# Antibody substitutions against a Thermococcus Cdc6 C-terminal domain-containing protein

The starting design is an antibody Fv modelled on a largely helical, basic face of a Thermococcus Cdc6 C-terminal domain-containing protein. All structures and binding outcomes here are computed, not measured.

Target: MPRRPKYPSEVKVAIPKEITVLYETPILEILLTKNEAEMAERIINHIKTNGRLWPDEWKVIIPTKSSRDIQLYYRTLKKLVSLGLIGRGKEGSFILSGELSRKLTVMIEKVNALIGGV

Starting design: VH: QVQLQQSGPRLVRPSQTLSLTCAISGDSVSSSSSFWSWIRQSPSRGLEWLGRTYYDDQWEDDYAVSVKSRITVNPDTSRNQFTLQLNSVTPEDTALYYCARIGASEDDPANGFDYWGQGTLVTVSS VL: QSALTQPASVSGSPGQSITISCTGTSSDDVDMTLISWYQQHPDKAPKVLLYEVSKRPSGVSSRFSGSKSGNTASLTISGLQAEDQADYHCSSLEFDGRQVFGGGTKLTVL

Co-folded model of the target and the binder:
């Protein structure tokens, strides 16, 4: 039986002090570091084009075969799963996921409930 | 060339915190091409990777599942070193502890531990 | 339990070739293309012999070679010498980015 990868229970993100900066920043750069956001774009685009990402496909994703890019790939992949932008598919593969969008919708509902008496 | 020099106590009582230091020369703990690990060795378990720290836009750490609730690996850029803290030790934590680097040249990057500290035998007993 | 399995011991006579195996316990856990091999003499830190299955760092004898077939990597030592008596460890990267070592193999030179 394949061993499931271990994913972090939380992801640390930088939140700008002013909300207007948040609206102007690409979503991946809000959620991830700049290097991770670039790698995430490669991963997400691959899945969009091919339907899924298989465990051994990191070799076609990373720009160079270096220890740094290999670790950046795995770190970014784990963060994307934890955030709910991708999810586990069959046989260890990864697919796009709507989980983050659903979680954010719940947060929107909570904000609306808080201020709904305005 | 890169050298890793370990220091720290050799005897720790159960329930205490094991703390070891690995001082680096010939490289920087904040180098974006280097990964700094702690590895231990015992007769019953052989070599066991415990965790690492490294810098890539920010400090990152990863820990083995078996110890992740008790371990912290911290860089210290001002002293160019990194440390292991392993909390709540038991006699099962008795082992020879190594620090080690994964580094790679630009032409032939490798996932291999190319430099190791000298080793520190830590005994956990009352 | 380690994701990499090695035989506990192997032996050979001077001049012979011997092979030490390193097998992933699950085909989905470990990237066998990134296997590295380490030699460890008593009371010494391990020393890297090979990385990426078969690549040999400068200063390592060509008597040490590596290969991989499916989920098993192999270290071959040709022209066995007394100084080769040591422990041998394999290591690689799990597909979640964590490092792992095999259980180690004691080589005895008879």
């Amino acid at each position: 039986m394949p061993r499931r990868p271990k994913y972090p229970s939380e992801v640390k993100v930088a939140i700008p002090k002013e909300i207007t900066v948040l609206y102007e920043t690409p979503i991946l750069e809000i959620l991830l570091t700049k290097n991770e956001a670039e790698m995430a774009e490669r991963i997400i685009n691959h899945i969009k084009t091919n339907g899924r990402l298989w465990p051994d496909e990191w070799k076609v994703i990373i720009p160079t075969k270096s220890s740094r890019d290999i670790q950046l790939y795995y770190r970014t992949l784990k963060k994307l799963v934890s955030l709910g932008l991708i999810g586990r598919g069959k046989e260890g593969s990864f697919i796009l996921s709507g989980e983050l969008s659903r979680k954010l919708t719940v947060m929107i509902e909570k904000v609306n409930a808080l201020i709904g008496g305005v | 060339q890169v050298q890793l020099q370990q220091s720290g106590p050799r005897l720790v009582r159960p329930s205490q915190t094991l703390s070891l230091t690995c001082a680096i020369s010939g490289d920087s703990v904040s180098s974006s091409s280097s990964f700094w690990s702690w590895i231990r060795q015992s007769p019953s378990r052989g070599l066991e990777w415990l965790g690492r720290t490294y810098y890539d836009d920010q400090w990152e750490d990863d820990y083995a599942v078996s110890v992740k609730s008790r371990i912290t690996v911290n860089p210290d850029t001002s002293r160019n070193q990194f440390t292991l803290q392993l909390n709540s030790v038991t006699p099962e934590d008795t082992a020879l502890y190594y620090c080690a680097r994964i580094g790679a040249s630009e032409d032939d990057p490798a996932n291999g531990f190319d430099y190791w500290g000298q080793g520190t035998l830590v005994t956990v007993s009352s | 339990q380690s994701a990499l399995t090695q035989p506990a011991s192997v032996s050979g006579s001077p001049g012979q070739s011997i092979t030490i195996s390193c097998t992933g316990t699950s085909s989905d856990d470990v990237d066998m293309t990134l296997i590295s091999w380490y030699q460890q003499h008593p009371d010494k830190a391990p020393k890297v012999l090979l990385y990426e299955v078969s690549k040999r760092p400068s200063g390592v004898s060509s008597r040490f070679s590596g290969s991989k077939s499916g989920n098993t990597a192999s270290l071959t030592i040709s022209g066995l010498q007394a100084e080769d008596q040591a422990d041998y460890h394999c290591s690689s990267l799990e597909f979640d980015g964590r490092q792992v070592f095999g259980g180690g193999t004691k080589l005895t030179v008879l």

Numbering is sequential along each chain, not by an antibody scheme. Heavy-chain Asp56 forms salt bridges with target Arg68 and Arg75, and heavy-chain Phe35 rests against target Ser67, Arg68 and Gln71. Light-chain Leu34 covers target Trp58 and Ile70, while light-chain Leu93 and Phe95 meet target Tyr74.

Each round modifies the reference, the best design so far.

## Round 1: light-chain L93H/D96E

By the model's reckoning, this variant is a far weaker binder than the starting design, which remains the reference. Light-chain Leu93 originally contacts target Tyr74, and the light-chain Asp96 backbone hydrogen-bonds to target Lys78. The variant cannot be placed reliably, so the fate of these contacts is unknown.

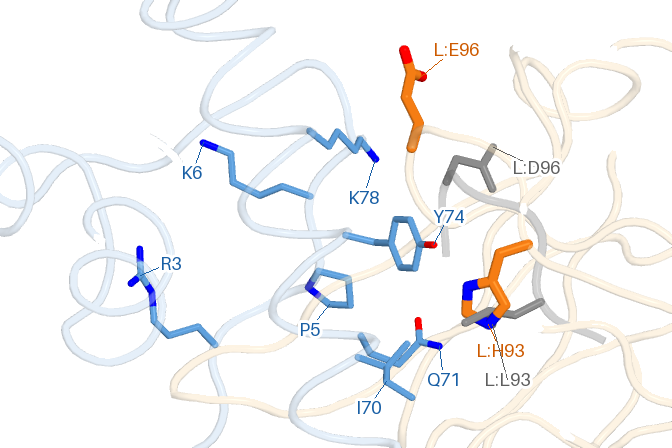
Light-chain L93H/D96E near target Tyr74 and Lys78, with old side chains gray, new ones orange and target residues blue. Each close-up shows one of several predicted models, with close polar atoms joined by dashes; the text counts only contacts that most of the models share.

## Round 2: heavy-chain S32D/D57T/N111D, light-chain S26G

For this variant, predicted affinity declines sharply. Heavy-chain Asp57 hydrogen-bonds to target Asn35 in the reference, while the other replaced residues only graze the target. That makes D57T a suspect, but there is no dependable pose to check.

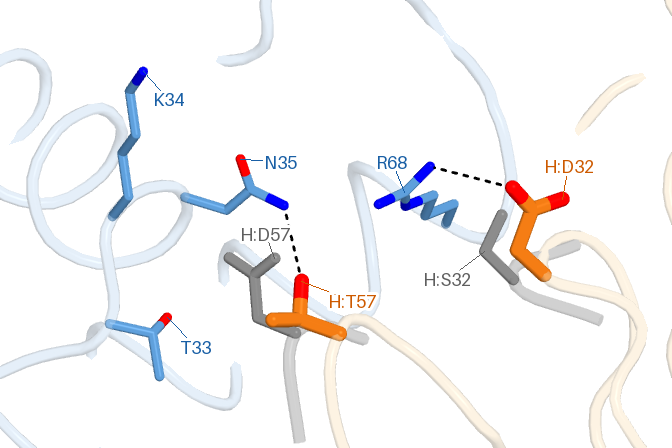
Heavy-chain S32D/D57T with target Thr33, Asn35 and Arg68.

## Round 3: heavy-chain D56I/P109F, light-chain E94D/G97Q

The modelled complex suggests essentially unchanged binding, so the reference stays. Heavy-chain Ile56 gives up the salt bridges but lies against target Arg68, and light-chain Gln97 adds packing against target Tyr74 and Arg75. The new packing may offset the lost charge pairing.

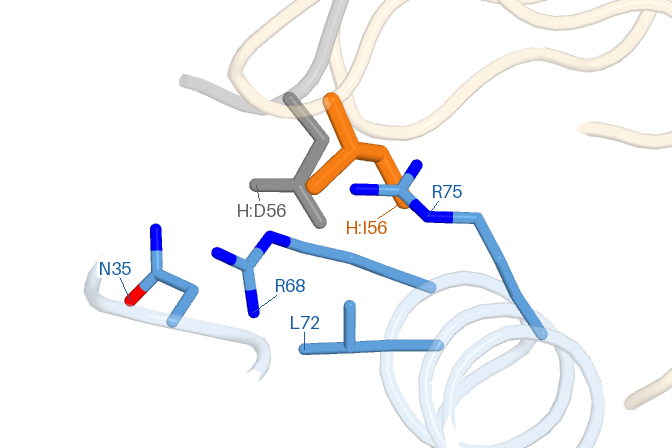
Heavy-chain D56I with target Asn35, Arg68 and Arg75.

## Round 4: heavy-chain F35Y/Y54W/A110H, light-chain E94W

Relative to the reference, these substitutions make the predicted interaction weaker. Heavy-chain Trp54 loses the tyrosine's hydrogen bond to target Arg75, although heavy-chain Tyr35 supplies one and heavy-chain His110 bonds to the target Lys65 backbone. The pose shifts, perhaps to accommodate the larger rings.

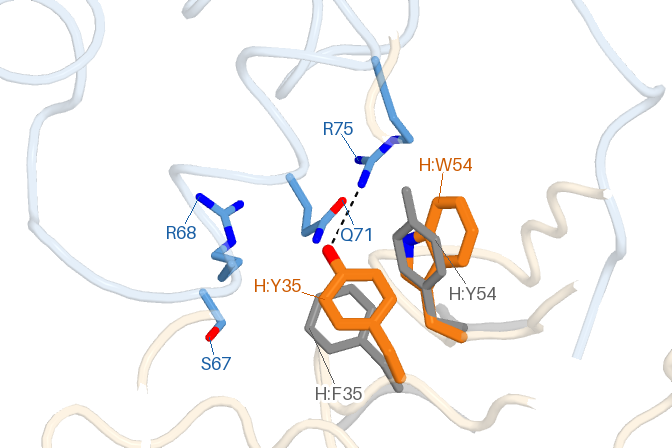
Heavy-chain F35Y/Y54W with target Gln71 and Arg75.

## Round 5: heavy-chain D57Q/A110N, light-chain S26M/E52Y

There is reason to expect much weaker binding from this set. It removes the charge that pairs light-chain Glu52 with target Lys65 and replaces heavy-chain Asp57, a partner of target Asn35. Either could matter, but the resulting structure is too uncertain to tell.

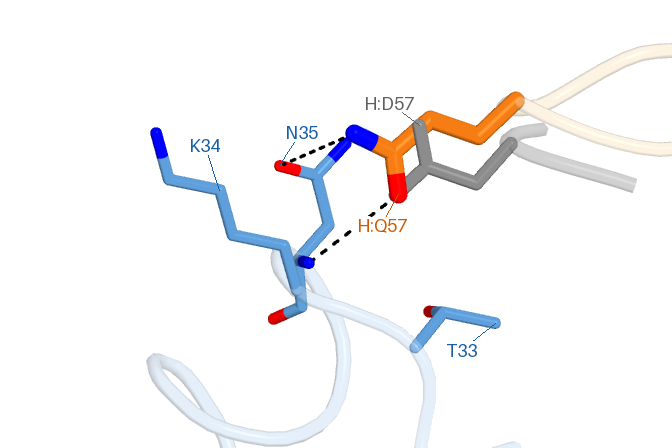
Heavy-chain D57Q with target Thr33, Lys34 and Asn35.

## Round 6: heavy-chain E60H

The calculations indicate that E60H favors complex formation, and the variant becomes the reference. Heavy-chain Glu60 forms salt bridges with target Arg75 and Lys79 but also sits near target Glu36. Histidine keeps the packing against Arg75 without the negative charge. Relief of repulsion plausibly outweighs the lost bridges.

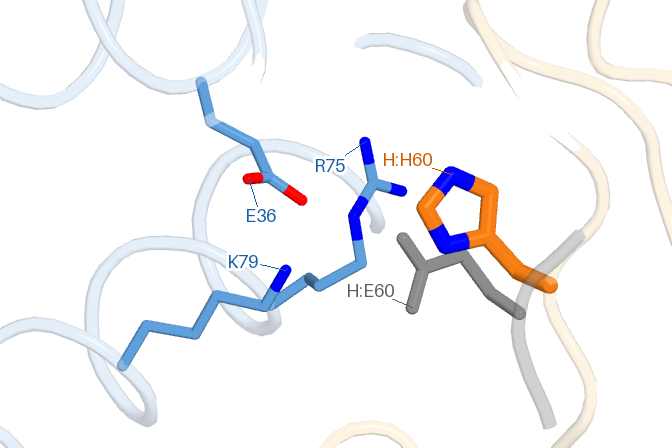
Heavy-chain E60H with target Glu36, Arg75 and Lys79.

## Round 7: heavy-chain A110Y, light-chain G97P

The model rates this variant a weaker binder than the reference. Both positions gain packing, heavy-chain Tyr110 against target Ile70 and light-chain Pro97 against target Tyr74 and Lys78. However, heavy-chain Asp56 and Asp57 lose hydrogen bonds to target Asn35, which may cost more than the packing returns.

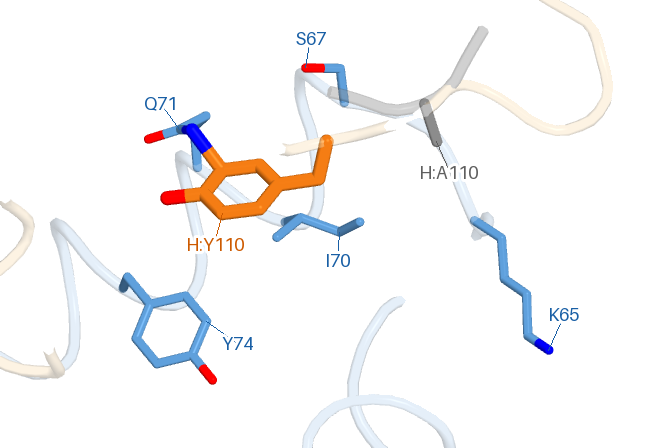
Heavy-chain A110Y with target Lys65, Ser67 and Ile70.

## Round 8: heavy-chain R52Q/H60Y, light-chain T33L/F95V

Computed affinity falls steeply for this variant. In the reference, heavy-chain Arg52 hydrogen-bonds to target Gln71, heavy-chain His60 meets target Arg75, and light-chain Phe95 meets target Tyr74. No trustworthy pose emerges to show which change hurts.

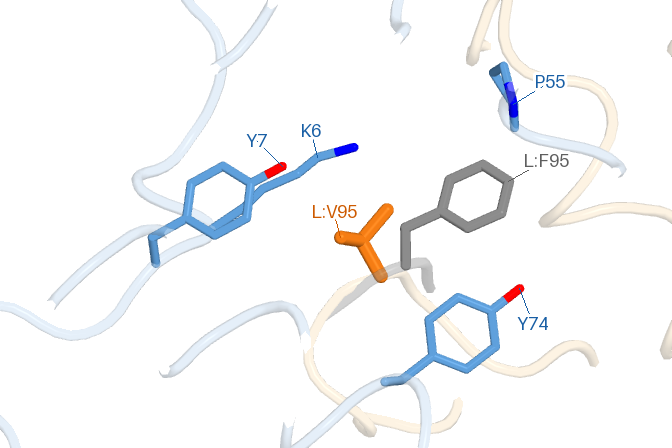
Light-chain F95V, laid onto the earlier design's pose, with target Pro55 and Tyr74.

## Round 9: heavy-chain Y54F, light-chain D31S/L34F/F95R

The modelled complex points to much looser binding than the reference. Heavy-chain Phe54 lacks the hydroxyl for bonding to target Arg75, and light-chain Ser31 loses the aspartate's hydrogen bonds to target Trp58 and Tyr74. The pose shifts, with light-chain Phe34 lying along target Lys65 to Ser67 instead of Trp58. A new bond from light-chain Arg95 to target Tyr74 apparently cannot compensate.

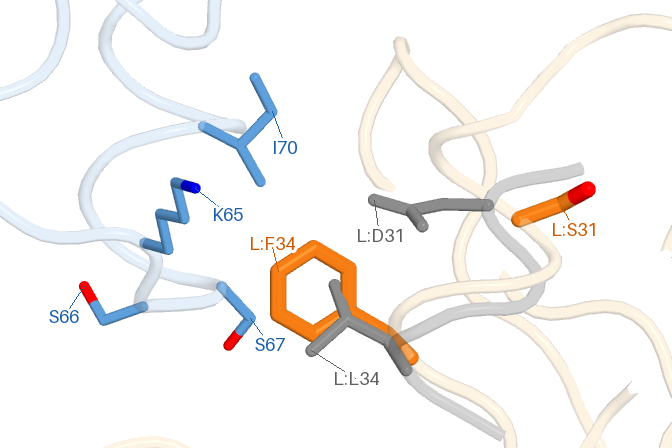
Light-chain D31S/L34F with target Lys65, Ser66, Ser67 and Ile70, the old binder laid onto the new pose.

## Round 10: light-chain F95V

F95V makes the predicted interaction neither stronger nor weaker, and the reference is kept. Valine contacts target Tyr74 as phenylalanine does, so a smaller hydrophobic group seems sufficient. F95V alone is therefore unlikely to explain round 8.

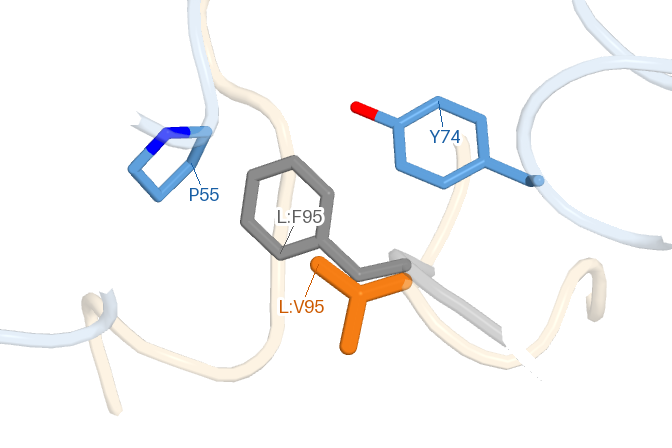
Light-chain F95V with target Pro55 and Tyr74.

## Round 11: heavy-chain S33N, light-chain T33D

Stronger binding is expected from this pair, and both enter the reference. Light-chain Asp33 forms a salt bridge with target Lys59, which threonine only brushes. Heavy-chain Asn33 loses the serine's contact with target Arg68, while heavy-chain Ala104 gains a backbone hydrogen bond to that arginine. The new charge pair is a plausible cause, but neither substitution is tested alone.

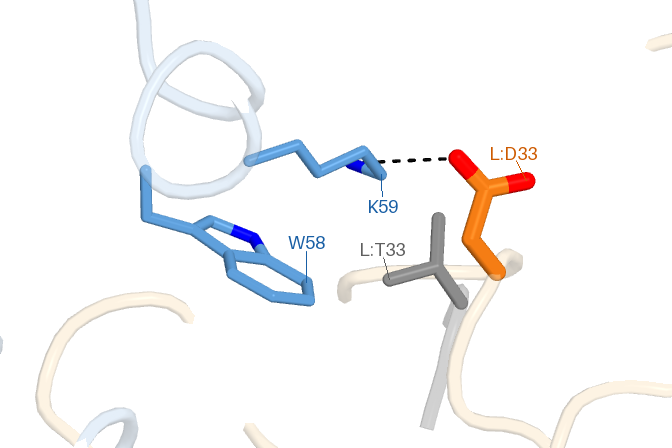
Light-chain T33D with target Trp58 and Lys59.

## Round 12: light-chain D28P/D31P

The calculations indicate that these prolines disfavor complex formation. Light-chain position 28 has no lasting contact before or after. Light-chain Pro31 trades the aspartate's hydrogen bond to target Trp58 and salt bridge to target Lys59 for packing against target Tyr74. Lost polar contacts and a constrained loop could both contribute.

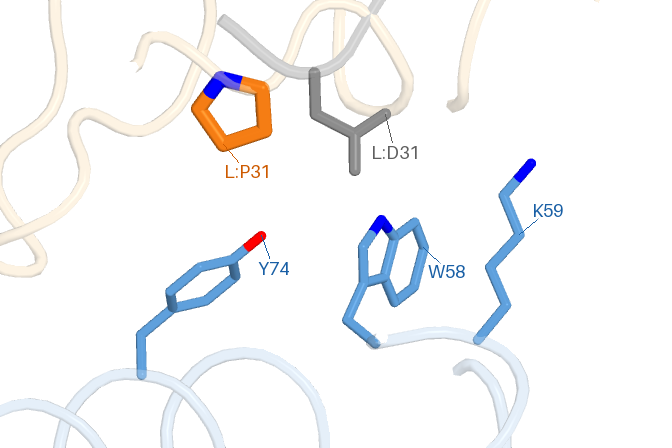
Light-chain D31P with target Trp58, Lys59 and Tyr74.

## Round 13: light-chain D96V

By the model's estimate, the D96V variant binds more weakly than the reference. This position loses its backbone hydrogen bond to target Lys78, and light-chain Gly97 loses its own to target Gln71. Because both involve the binder's main chain, valine may be altering the loop's shape.

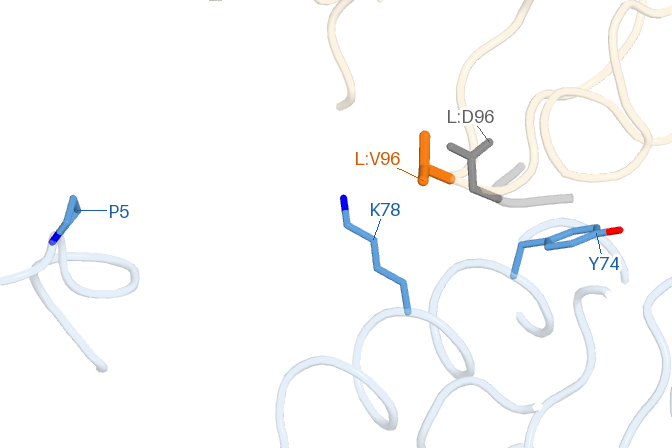
Light-chain D96V with target Pro5, Tyr74 and Lys78.

## Round 14: heavy-chain S32T/A110L, light-chain E94W/R98T

Predicted affinity improves, and this variant becomes the reference. Heavy-chain Leu110 nestles against target Lys65, Ser66 and Ile70, a patch alanine hardly reaches. Light-chain Trp94 lies against target Arg3, which also gains a salt bridge from light-chain Asp96. The other substituted positions remain marginal. Added packing probably helps, though the credit cannot be divided.

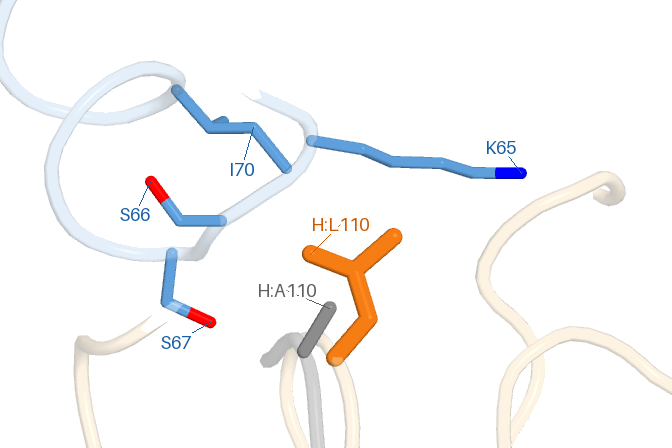
Heavy-chain A110L with target Lys65, Ser66 and Ile70.

## Round 15: heavy-chain I102E/L110P, light-chain L93V/W94T

The modelled complex suggests that this set greatly loosens binding. Heavy-chain Pro110 no longer reaches target Ile70, and light-chain Thr94 loses target Arg3. Salt bridges to target Arg68 and Lys65 disappear elsewhere. New hydrogen bonds from heavy-chain Glu102 and the Pro110 backbone to target Ser67 seem a poor exchange.

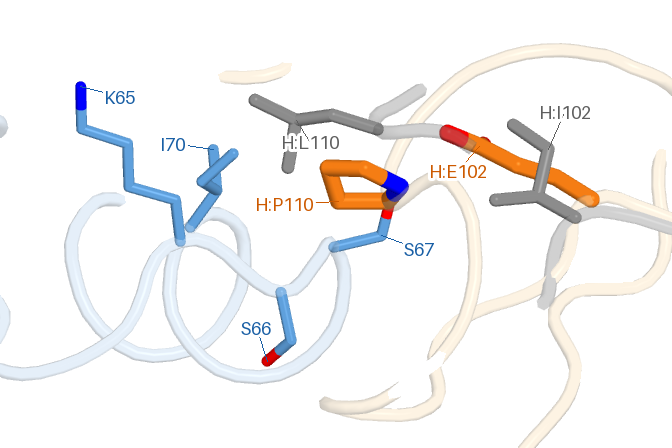
Heavy-chain I102E/L110P with target Lys65, Ser67 and Ile70.

## Round 16: heavy-chain P109Y, light-chain D31K/W94Y/F95M

Relative to the reference, the computed interaction is far weaker. Light-chain Lys31 loses the aspartate's hydrogen bond to target Trp58 and salt bridge to target Lys59, bonding instead to the target Pro55 backbone. Heavy-chain Tyr109 gains packing against target Thr64 and Ser66, but heavy-chain Ala104 lets go of target Arg68. The charge reversal is one likely contributor.

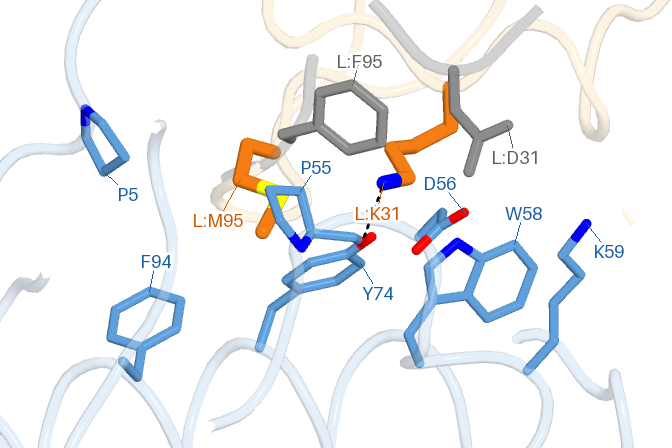
Light-chain D31K/F95M with target Pro55, Trp58, Lys59 and Tyr74.

## The final design

The best design is that of round 14, predicted to bind far better than the start. It carries heavy-chain S32T/S33N/E60H/A110L and light-chain T33D/E94W/R98T.

Final design: VH: QVQLQQSGPRLVRPSQTLSLTCAISGDSVSSTNSFWSWIRQSPSRGLEWLGRTYYDDQWHDDYAVSVKSRITVNPDTSRNQFTLQLNSVTPEDTALYYCARIGASEDDPLNGFDYWGQGTLVTVSS VL: QSALTQPASVSGSPGQSITISCTGTSSDDVDMDLISWYQQHPDKAPKVLLYEVSKRPSGVSSRFSGSKSGNTASLTISGLQAEDQADYHCSSLWFDGTQVFGGGTKLTVL

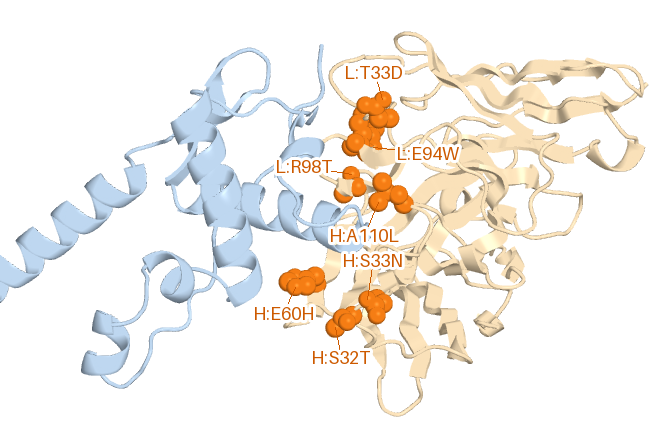
The final complex, target pale blue and binder pale orange, with side chains that differ from the start as orange spheres.

## What this target wants

The predictions favor acidic side chains facing the target's basic ones: light-chain Asp31 and Asp33 at target Lys59, light-chain Glu52 at target Lys65, and light-chain Asp96 at target Arg3. Heavy-chain Asp56 pairs with target Arg68 and Arg75, though isoleucine is tolerated in one combination. At heavy-chain position 60, near target Glu36, histidine is preferred to glutamate.

The favored design also covers target Ile70 with leucines at heavy-chain 110 and light-chain 34, and sets light-chain Trp94 against target Arg3. Light-chain 95 accepts phenylalanine or valine. Heavy-chain Arg52, Tyr54 and Asp57 keep their hydrogen bonds to target Gln71, Arg75 and Asn35, respectively.

The predictions disfavor valine at light-chain 96. Less certainly, since the evidence comes from combined substitutions, they argue against replacing light-chain Asp31 or heavy-chain Asp57, and against adding prolines to the contacting loops.